# Fitting a helical minibinder to an ATP synthase delta/epsilon domain

How does a helix grip a β-sheet surface where oily side chains lie beside charged ones? It has to cover valine, leucine and phenylalanine while leaving arginine, aspartate and exposed backbone with either water or a polar partner. That is the problem posed by this site on the ATP synthase F1 complex delta/epsilon subunit N-terminal domain-containing protein from Flaviflexus.

Target sequence: MKVAIVARSGEEWRGETDSVIVPAFDGELGILDDREPLLAVLRPGTVRVGSGAEEKTFDIPQGFVVVDSNVVTIVVDDSGDAYLNLEEFDD

The binder has 64 residues and meets the target with its first and second helices.

Starting design: MNKKEYLEAFELLMELLDIALNHPNISQKEAGEMMLKLLKAFDEGEEEFMKMLDKIKKEIAAKN

Folding the sequences together gives this model.
């Protein structure tokens, strides 16, 4: 399956793997190939991509995951004030 | 999609997720289906994202 981790600042990481573990509301949630479409809200914690020696980990503040049978998209909300308003003064 | 378009689309995506998850007549399964469509359109580009966003806003309005 293909995995993308995207954040407000842009795409953070992309790769291919056989498994992903995400910090869902009720605990860690395992995602395997060819599962049904899924939405889960993520709590602060660790996303684990892959297994064994090739495992990669990403600490996230909060976000959600959407799974389509061959694609896992993890959307990370890395701004604490993103819900107040969108204000561009970085120019 | 350029960086400015990306950021705007990202904010709209997060706002719609919040609306759908807190909607009294939208299940988490329905919200997931909506977000999946938006994410697929997000990968296709700004025009496709804005089309899907409008469609989903109408679907949410119909749930009121």
């Amino acid at each position: 399956m293909k995995v993308a981790i995207v954040a407000r600042s842009g795409e953070e990481w992309r790769g291919e793997t056989d498994s992903v573990i995400v910090p869902a509301f009720d605990g860690e949630l395992g995602i395997l190939d060819d599962r049904e479409p899924l939405l889960a809200v993520l709590r602060p914690g660790t996303v684990r991509v892959g297994s064994g020696a090739e495992e990669k980990t990403f600490d996230i503040p909060q976000g959600f995951v959407v799974v389509d049978s061959n694609v896992v998209t993890i959307v990370v909300d890395d701004s604490g004030d993103a819900y107040l308003n969108l204000e561009e003064f970085d120019d | 999609m350029n960086k400015k378009e990306y950021l705007e689309a990202f904010e709209l995506l997060m706002e719609l997720l919040d609306i759908a998850l807190n909607h009294p007549n939208i299940s988490q399964k329905e919200a997931g289906e909506m977000m999946l469509k938006l994410l697929k359109a997000f990968d296709e580009g700004e025009e496709e994202f804005m089309k899907m966003l409008d469609k989903i806003k109408k679907e949410i309005a119909a749930k009121n």

Every structure and change in binding described here is computed, not measured. Each trial is compared with the working design, meaning the best variant up to that point.

## 1. L7D, F10L and A31L

If we introduce L7D, F10L and A31L, should we expect the binder to improve?

No, expect a steep decline. On the binder's first helix, Leu7 rests against target Arg8 and Phe10 against target Ala7, Arg8 and Val75, while Ala31 on the second helix grazes target Leu39. The variant cannot be placed reliably, and the effects of its changes cannot be separated. The starting design stays.

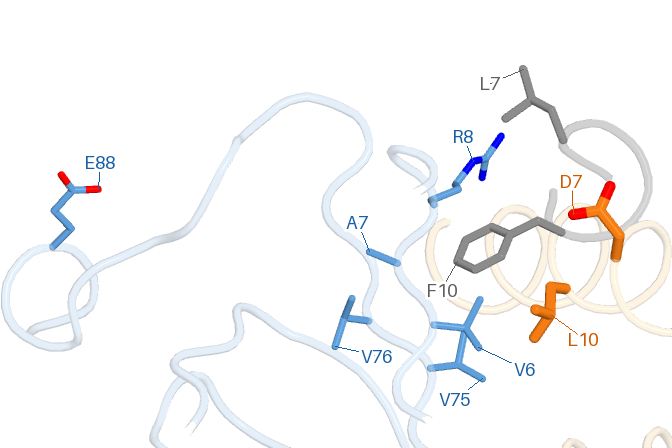
F10L and L7D near target Ala7, Arg8 and Val75, with old side chains in gray, new ones in orange and target residues in blue. Only one of the repeated predictions is pictured each time, with dashes for its possible hydrogen bonds; a bond that most other predictions lack is treated as absent in the text.

## 2. F10M

Would F10M leave the binder gripping the target any differently?

Yes, far more weakly, by prediction. The ring that covers target Ala7, Arg8 and Val75 is gone, and no dependable binding arrangement emerges. Methionine is oily but slender and flexible, which suggests that hydrophobicity alone is not enough here.

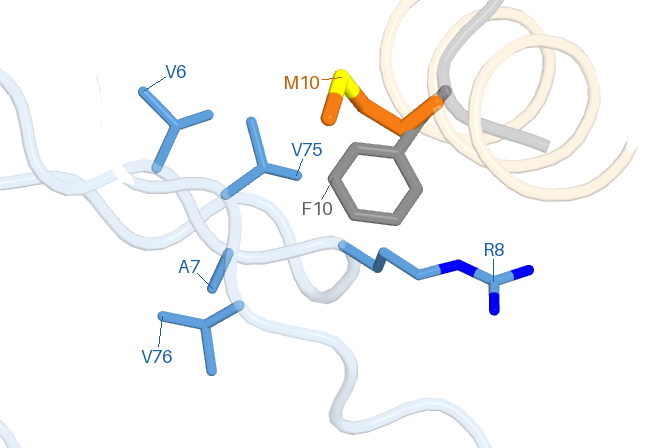
F10M beside target Val6, Ala7, Arg8 and Val75.

## 3. E11D, L13I and A31G

Which word fits binding with E11D, L13I and A31G: stronger or weaker?

Stronger, the prediction says. The binder's shorter Asp11 keeps the salt bridge to target Arg8, Ile13 still meets target Phe64, and Gly31 only brushes target Leu39, as alanine does. The gains lie elsewhere: binder Phe10, Met35 and Leu39 reach target Asp77, Leu39 and Phe64, respectively. The helices may settle more snugly, though no single change can take the credit. All three enter the working design.

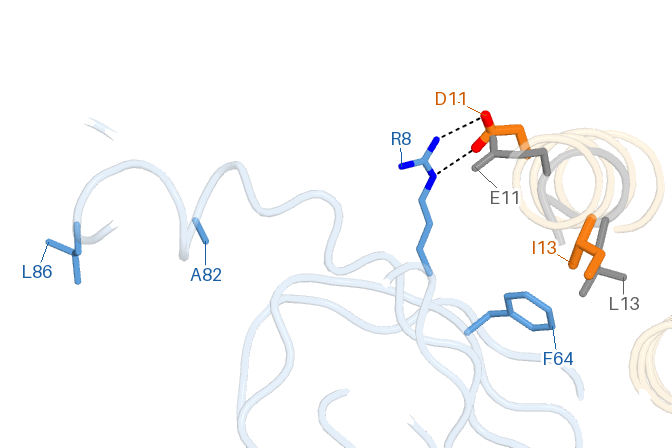
E11D and L13I with target Arg8 and Phe64.

## 4. Q28I

If we introduce Q28I, should we expect an improvement?

No, expect a decline. Gln28, on the binder's second helix, lightly touches target Leu38 and Leu39, whereas isoleucine sits firmly against the latter. That oily pairing looks reasonable, so the contacts do not explain the loss. Glutamine stays.

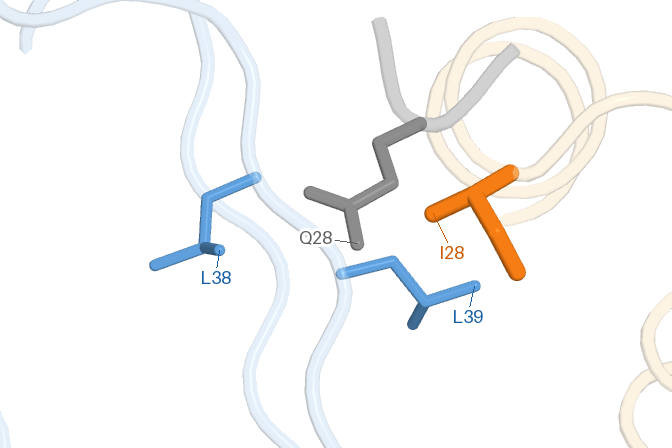
Q28I next to target Leu38 and Leu39.

## 5. L36A

Would L36A make the binder hold on any differently from the working design?

Yes, it is predicted to hold more strongly. Leu36, on the binder's second helix, lies against target Val66 and Asp68, and alanine reaches only Asp68. Less oily bulk beside that charge may let the helices seat better. Among other shifts, binder Phe10 trades target Asp77 for Val6, and binder Leu21 gains target Phe64 as binder Ile13 loses it. L36A is carried forward.

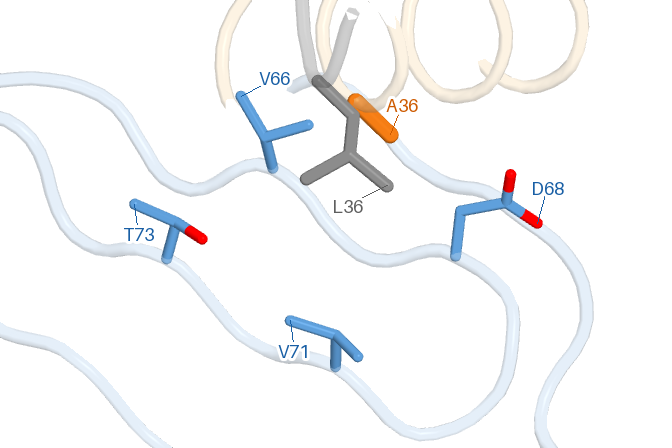
L36A with target Val66 and Asp68.

## 6. F10I

Pick the word for the F10I variant's binding: stronger or weaker?

Weaker, as computed. Binder Phe10 now spans target Val6, Ala7, Arg8, Val75 and Val76, but isoleucine retains only Arg8. A new hydrogen bond from binder Tyr6 to target Glu12 and extra packing by binder Met14 do not make up the difference. The branched chain seems to lack the ring's reach across the strands.

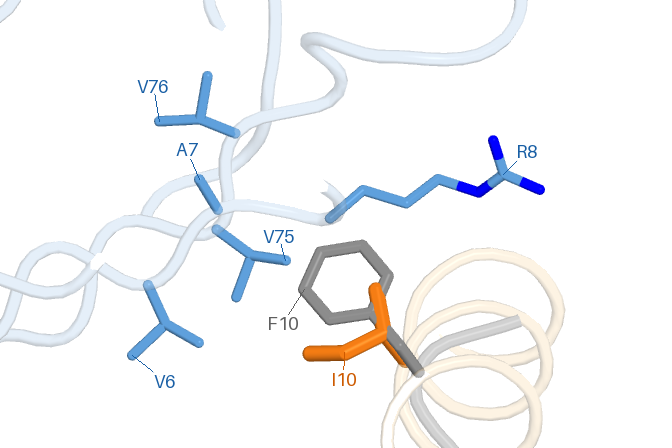
F10I among target Val6, Ala7, Arg8, Val75 and Val76.

## 7. D43E

If we introduce D43E, should the binder improve?

No, expect no meaningful change. At this position on the binder's second helix, either acid forms a salt bridge with target Arg14. The flexible arginine probably accommodates the extra methylene. The working design keeps aspartate.

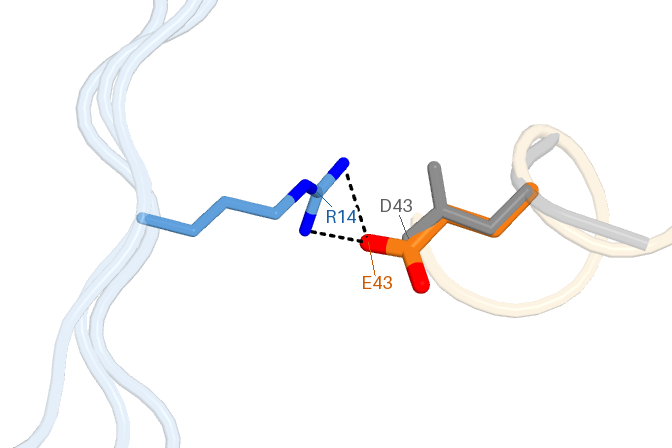
D43E opposite target Arg14.

## 8. A20Y

Would A20Y alter how well the binder holds the target?

Yes, a weaker hold is predicted. Ala20, on the binder's first helix, hardly reaches target Leu39, while tyrosine presses against it. Other contacts form too, but binder Phe10 loses target Val6 and Val76, and binder Leu17 loses target Val75. Bulk here may lever the helix away from those valines.

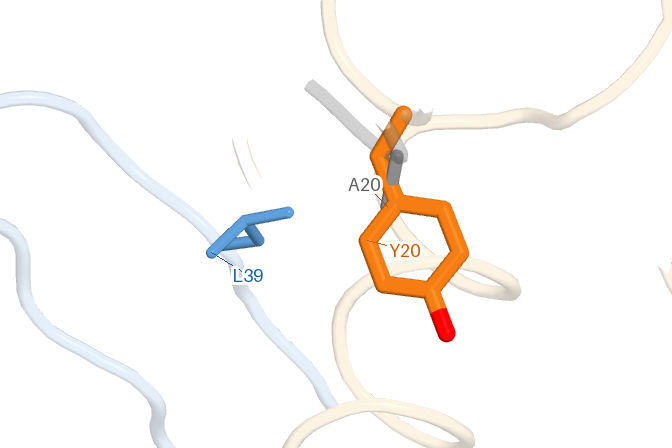
A20Y beside target Leu39.

## 9. F10E

Stronger or weaker: which describes binding with F10E?

Much weaker, in the prediction. With glutamate replacing the binder ring that covers target Val6, Val75 and their neighbors, no convincing complex forms. Target Arg8 offers an opposite charge nearby, but burying a carboxylate among valines probably costs more than that could repay.

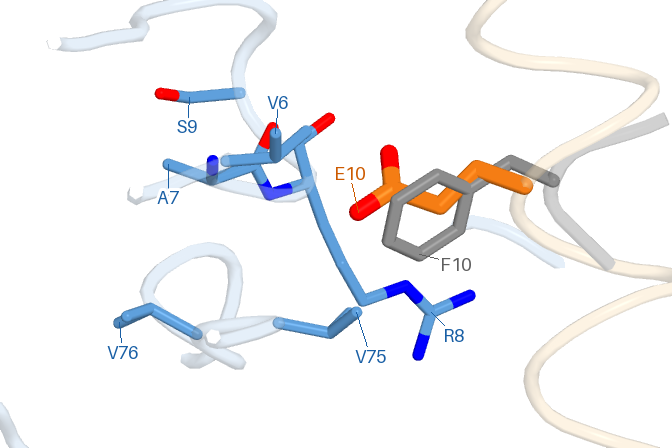
F10E near target Val6, Arg8 and Val75.

## 10. A36I

If we introduce A36I, should we expect a better binder?

No, expect a worse one. Binder Ala36 touches target Asp68, and isoleucine adds target Pro37 and Val66. The binder shifts, however, and despite some gains its Phe10, Leu17 and Leu21 lose target Val76, Val75 and Leu39, respectively. With both leucine and isoleucine trailing alanine, this spot appears to have little room.

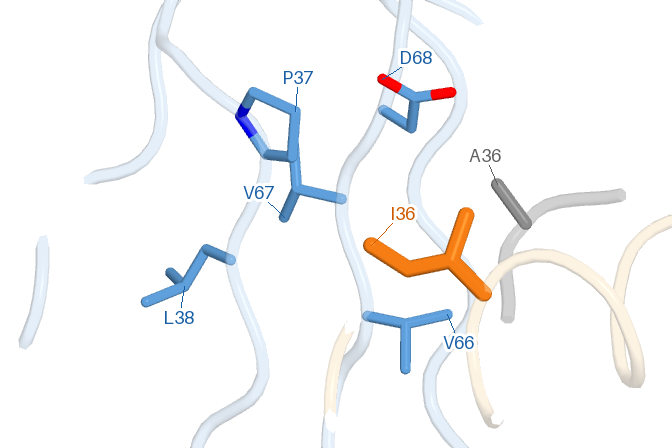
A36I with target Pro37, Val66 and Asp68.

## 11. L21V, Q28I and G32I

Would L21V, Q28I and G32I together leave binding any different?

Yes, it is modelled as weaker. Binder Leu21 covers target Leu39, Ala40, Val41 and Phe64, while the shorter valine only skims Leu39. Binder Gln28 now leans on target Leu38 and shares a main-chain hydrogen bond with target Leu39, but Ile28 makes no lasting contact. Binder Ile32 presses on target Pro37, Leu38 and Leu39, which glycine merely brushes. It may act as a wedge, since the binder moves, but its role is not isolated.

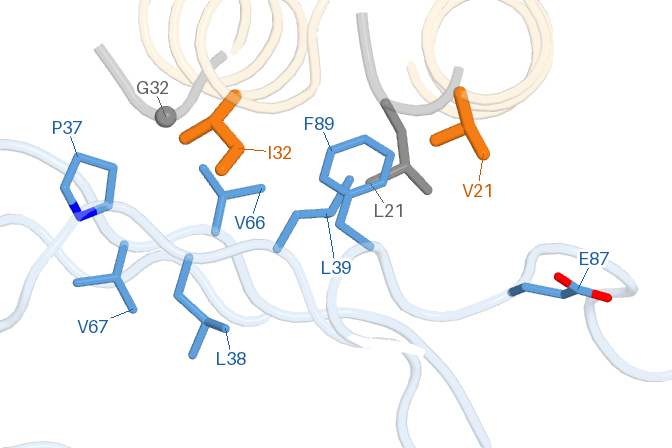
G32I and L21V near target Pro37, Leu38 and Leu39.

## 12. D11Q, L17P and L39F

Pick the word for binding with D11Q, L17P and L39F: stronger or weaker?

Weaker, by a large predicted margin. Glutamine removes the charge that pairs binder Asp11 with target Arg8. Proline, a helix breaker, replaces binder Leu17 over target Phe64 and Val75. Phenylalanine enlarges binder Leu39, which fits against target Val66, Thr73 and Val75. Any of these could hurt, and the variant's placement is too uncertain to say which.

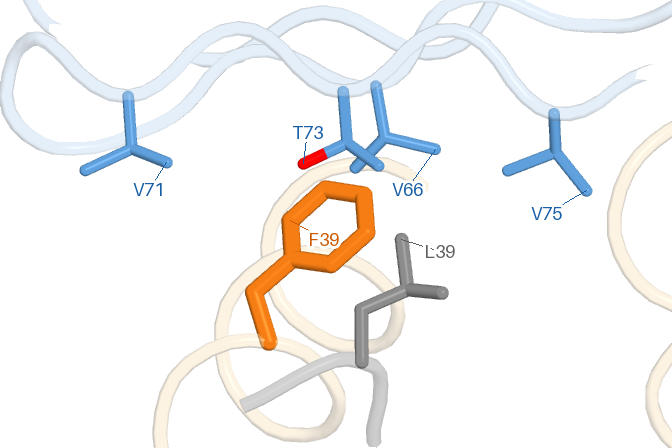
L39F with target Val66, Thr73 and Val75, the variant laid onto the working design's pose.

## 13. F10V, M14I and L39G

If we introduce F10V, M14I and L39G, should we expect a gain?

No, expect a large loss. Binder Phe10 and Leu39 both bear on target Val75, and both shrink, while binder Met14, over target Phe64, becomes branched. No trustworthy pose results. Lost hydrophobic coverage is a plausible cause, though each change's share is unknown.

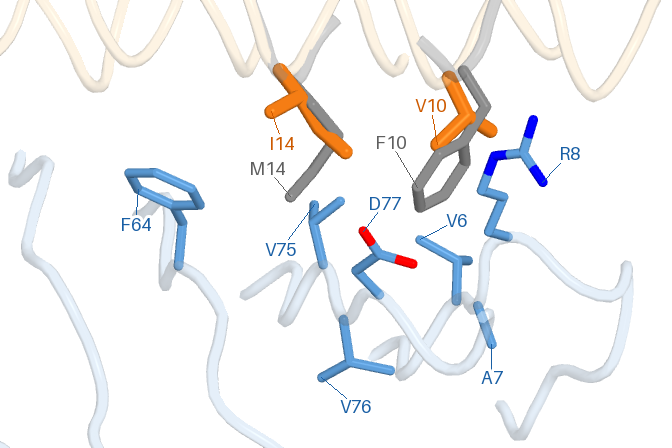
F10V and M14I near target Arg8, Phe64 and Val75, overlaid on the working design's pose.

## 14. Y6I, F10G and M35L

Would Y6I, F10G and M35L make the binder attach any differently?

Yes, far more weakly, according to the calculation. Binder Tyr6 hydrogen-bonds to the backbone of target Ala7, which an isoleucine side chain cannot do. Glycine strips away the ring of binder Phe10, and leucine reshapes binder Met35 beside target Val66. The variant finds no clear seat. That fits the earlier results at position 10, although the other changes may contribute.

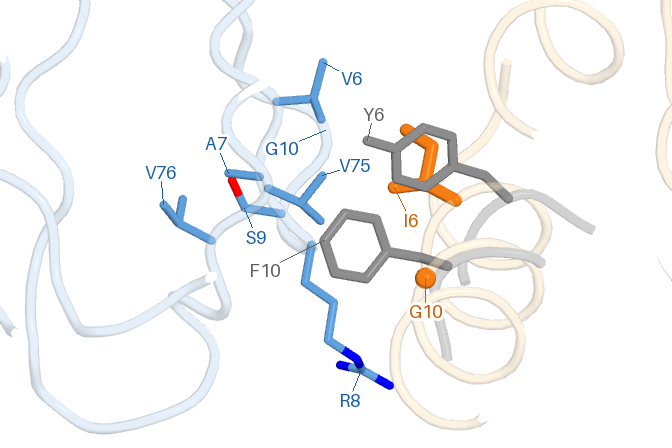
F10G and Y6I near target Ala7, Arg8, Gly10 and Val75, superimposed on the working design's pose.

## 15. Y6M, L21S and E33N

Is binding stronger or weaker with Y6M, L21S and E33N?

Far weaker is the forecast. Methionine lacks the hydroxyl that binder Tyr6 offers target Ala7. Small, polar serine replaces binder Leu21 on the oily patch around target Val41, and asparagine shortens binder Glu33 beside target Pro37. Losing anchors toward both ends of the first helix may be the cause, but there is no reliable complex to check this against.

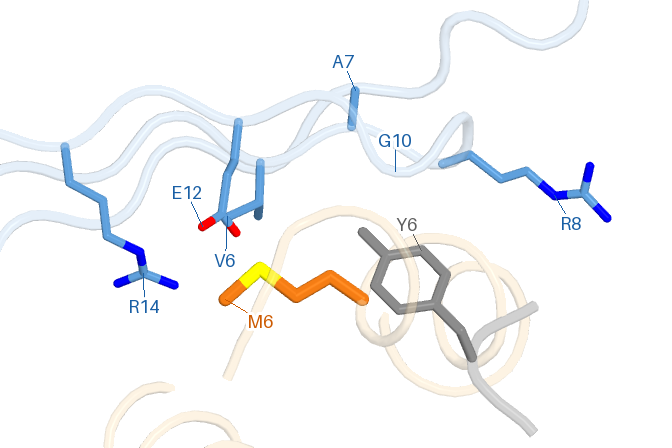
Y6M near target Ala7, Arg8 and Gly10, laid onto the working design's pose.

## 16. A20W

If we introduce A20W, should we expect the binder to do better?

No, a decline is expected. Tryptophan turns alanine's faint touch on target Leu39 into full contact. As with tyrosine, other gains come with binder Phe10 losing target Val6 and Val76, and binder Leu17 losing target Val75. The repeated pattern suggests that a large ring here unseats the helix.

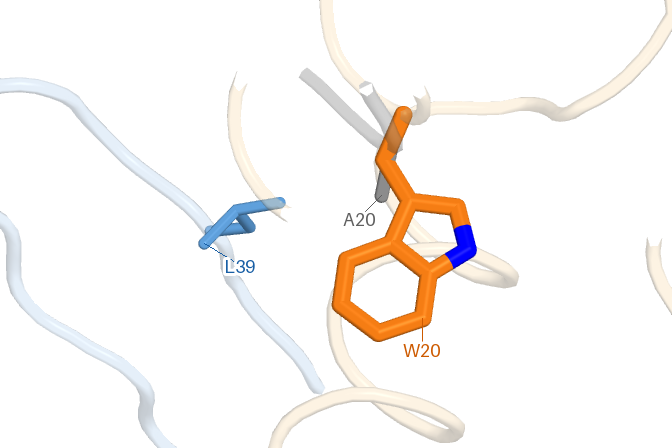
A20W beside target Leu39.

## 17. L39E

Would L39E in the binder make any difference to its grip?

Yes, the predicted grip is much weaker. This second-helix leucine lies across target Val66, Thr73 and Val75, and with glutamate the binder has no well-defined position. That largely nonpolar patch probably deprives the acid of water without supplying a countercharge.

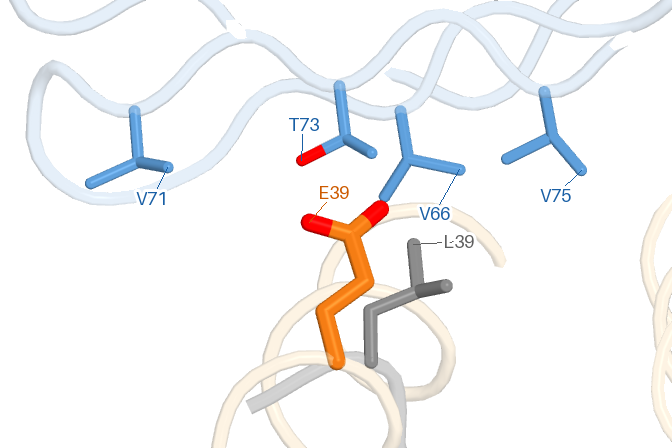
L39E facing target Val66, Thr73 and Val75, overlaid on the working design's pose.

## 18. L17G

Pick the word for the L17G variant's binding: stronger or weaker?

Stronger, as modelled. Binder Leu17 rests on target Phe64 and Val75, while glycine only grazes target Leu39 and Phe64. Binder Ile13 takes up target Val75, and binder Met14 and Met35 gain target Asp77 and Leu39, respectively, though binder Phe10 loses target Val76. Glycine usually destabilizes a helix, but here the freed space may let its neighbors fit better. L17G joins the working design.

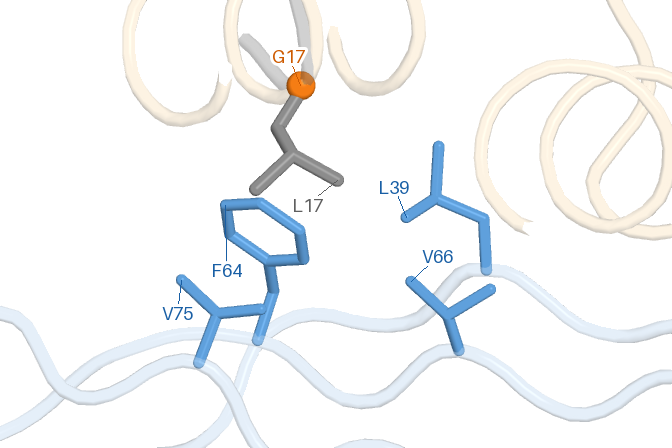
L17G with target Leu39, Phe64 and Val75.

## 19. L21P

If we introduce L21P, should we expect an improvement?

No, expect a sharp decline. Proline keeps the binder leucine's contacts with target Leu39 and Val41 but loses Ala40 and Phe64. Farther off, binder Ile13 leaves target Val75, and the salt bridge from binder Asp43 to target Arg14 breaks. Proline has no backbone NH to donate, so a distorted helix may spread the damage. Leucine stays.

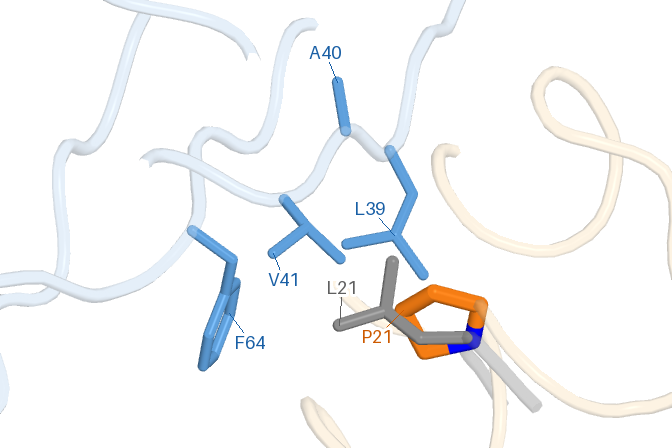
L21P among target Leu39, Ala40, Val41 and Phe64.

## What does this target want from a binder?

The best design overall comes from trial 18. It carries E11D, L13I, L17G, A31G and L36A, has a confidently modelled interface, and is predicted to bind far better than the start.

Final design: MNKKEYLEAFDLIMELGDIALNHPNISQKEGGEMMAKLLKAFDEGEEEFMKMLDKIKKEIAAKN

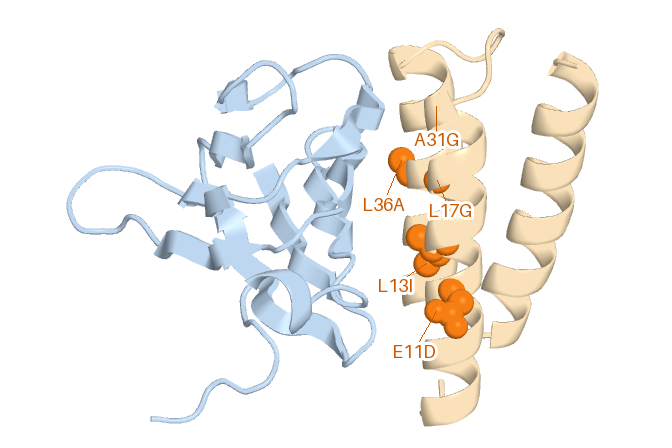
The whole final complex, with the target in pale blue, the binder in pale orange and side chains that differ from the start as orange spheres.

The predictions favor hydrophobic anchors on the target's strands. On the binder, these are an aromatic Phe10 over target Val6, Ala7, Arg8 and Val75, a leucine at 39 over target Val66, Thr73 and Val75, and a leucine at 21 over target Leu39, Ala40, Val41 and Phe64. The evidence is strongest for Phe10, whereas position 21 is tested alone only with proline. Binder Ile13, Met14 and Met35 fill in around target Phe64 and Val75.

At the rim, the favored design pairs binder acids at 11 and 43 with target Arg8 and Arg14, and either aspartate or glutamate makes each bridge. It also keeps hydrogen bonds to the target's backbone from binder Tyr6 and the main chain of binder Gln28.

Between the anchors, the predictions prefer small binder residues: glycine at 17 and alanine at 20 and 36. They disfavor acids at 10 or 39, proline at 21, isoleucine at 28, and bulk at 20 or 36, which adds local contact but appears to disturb the fit elsewhere.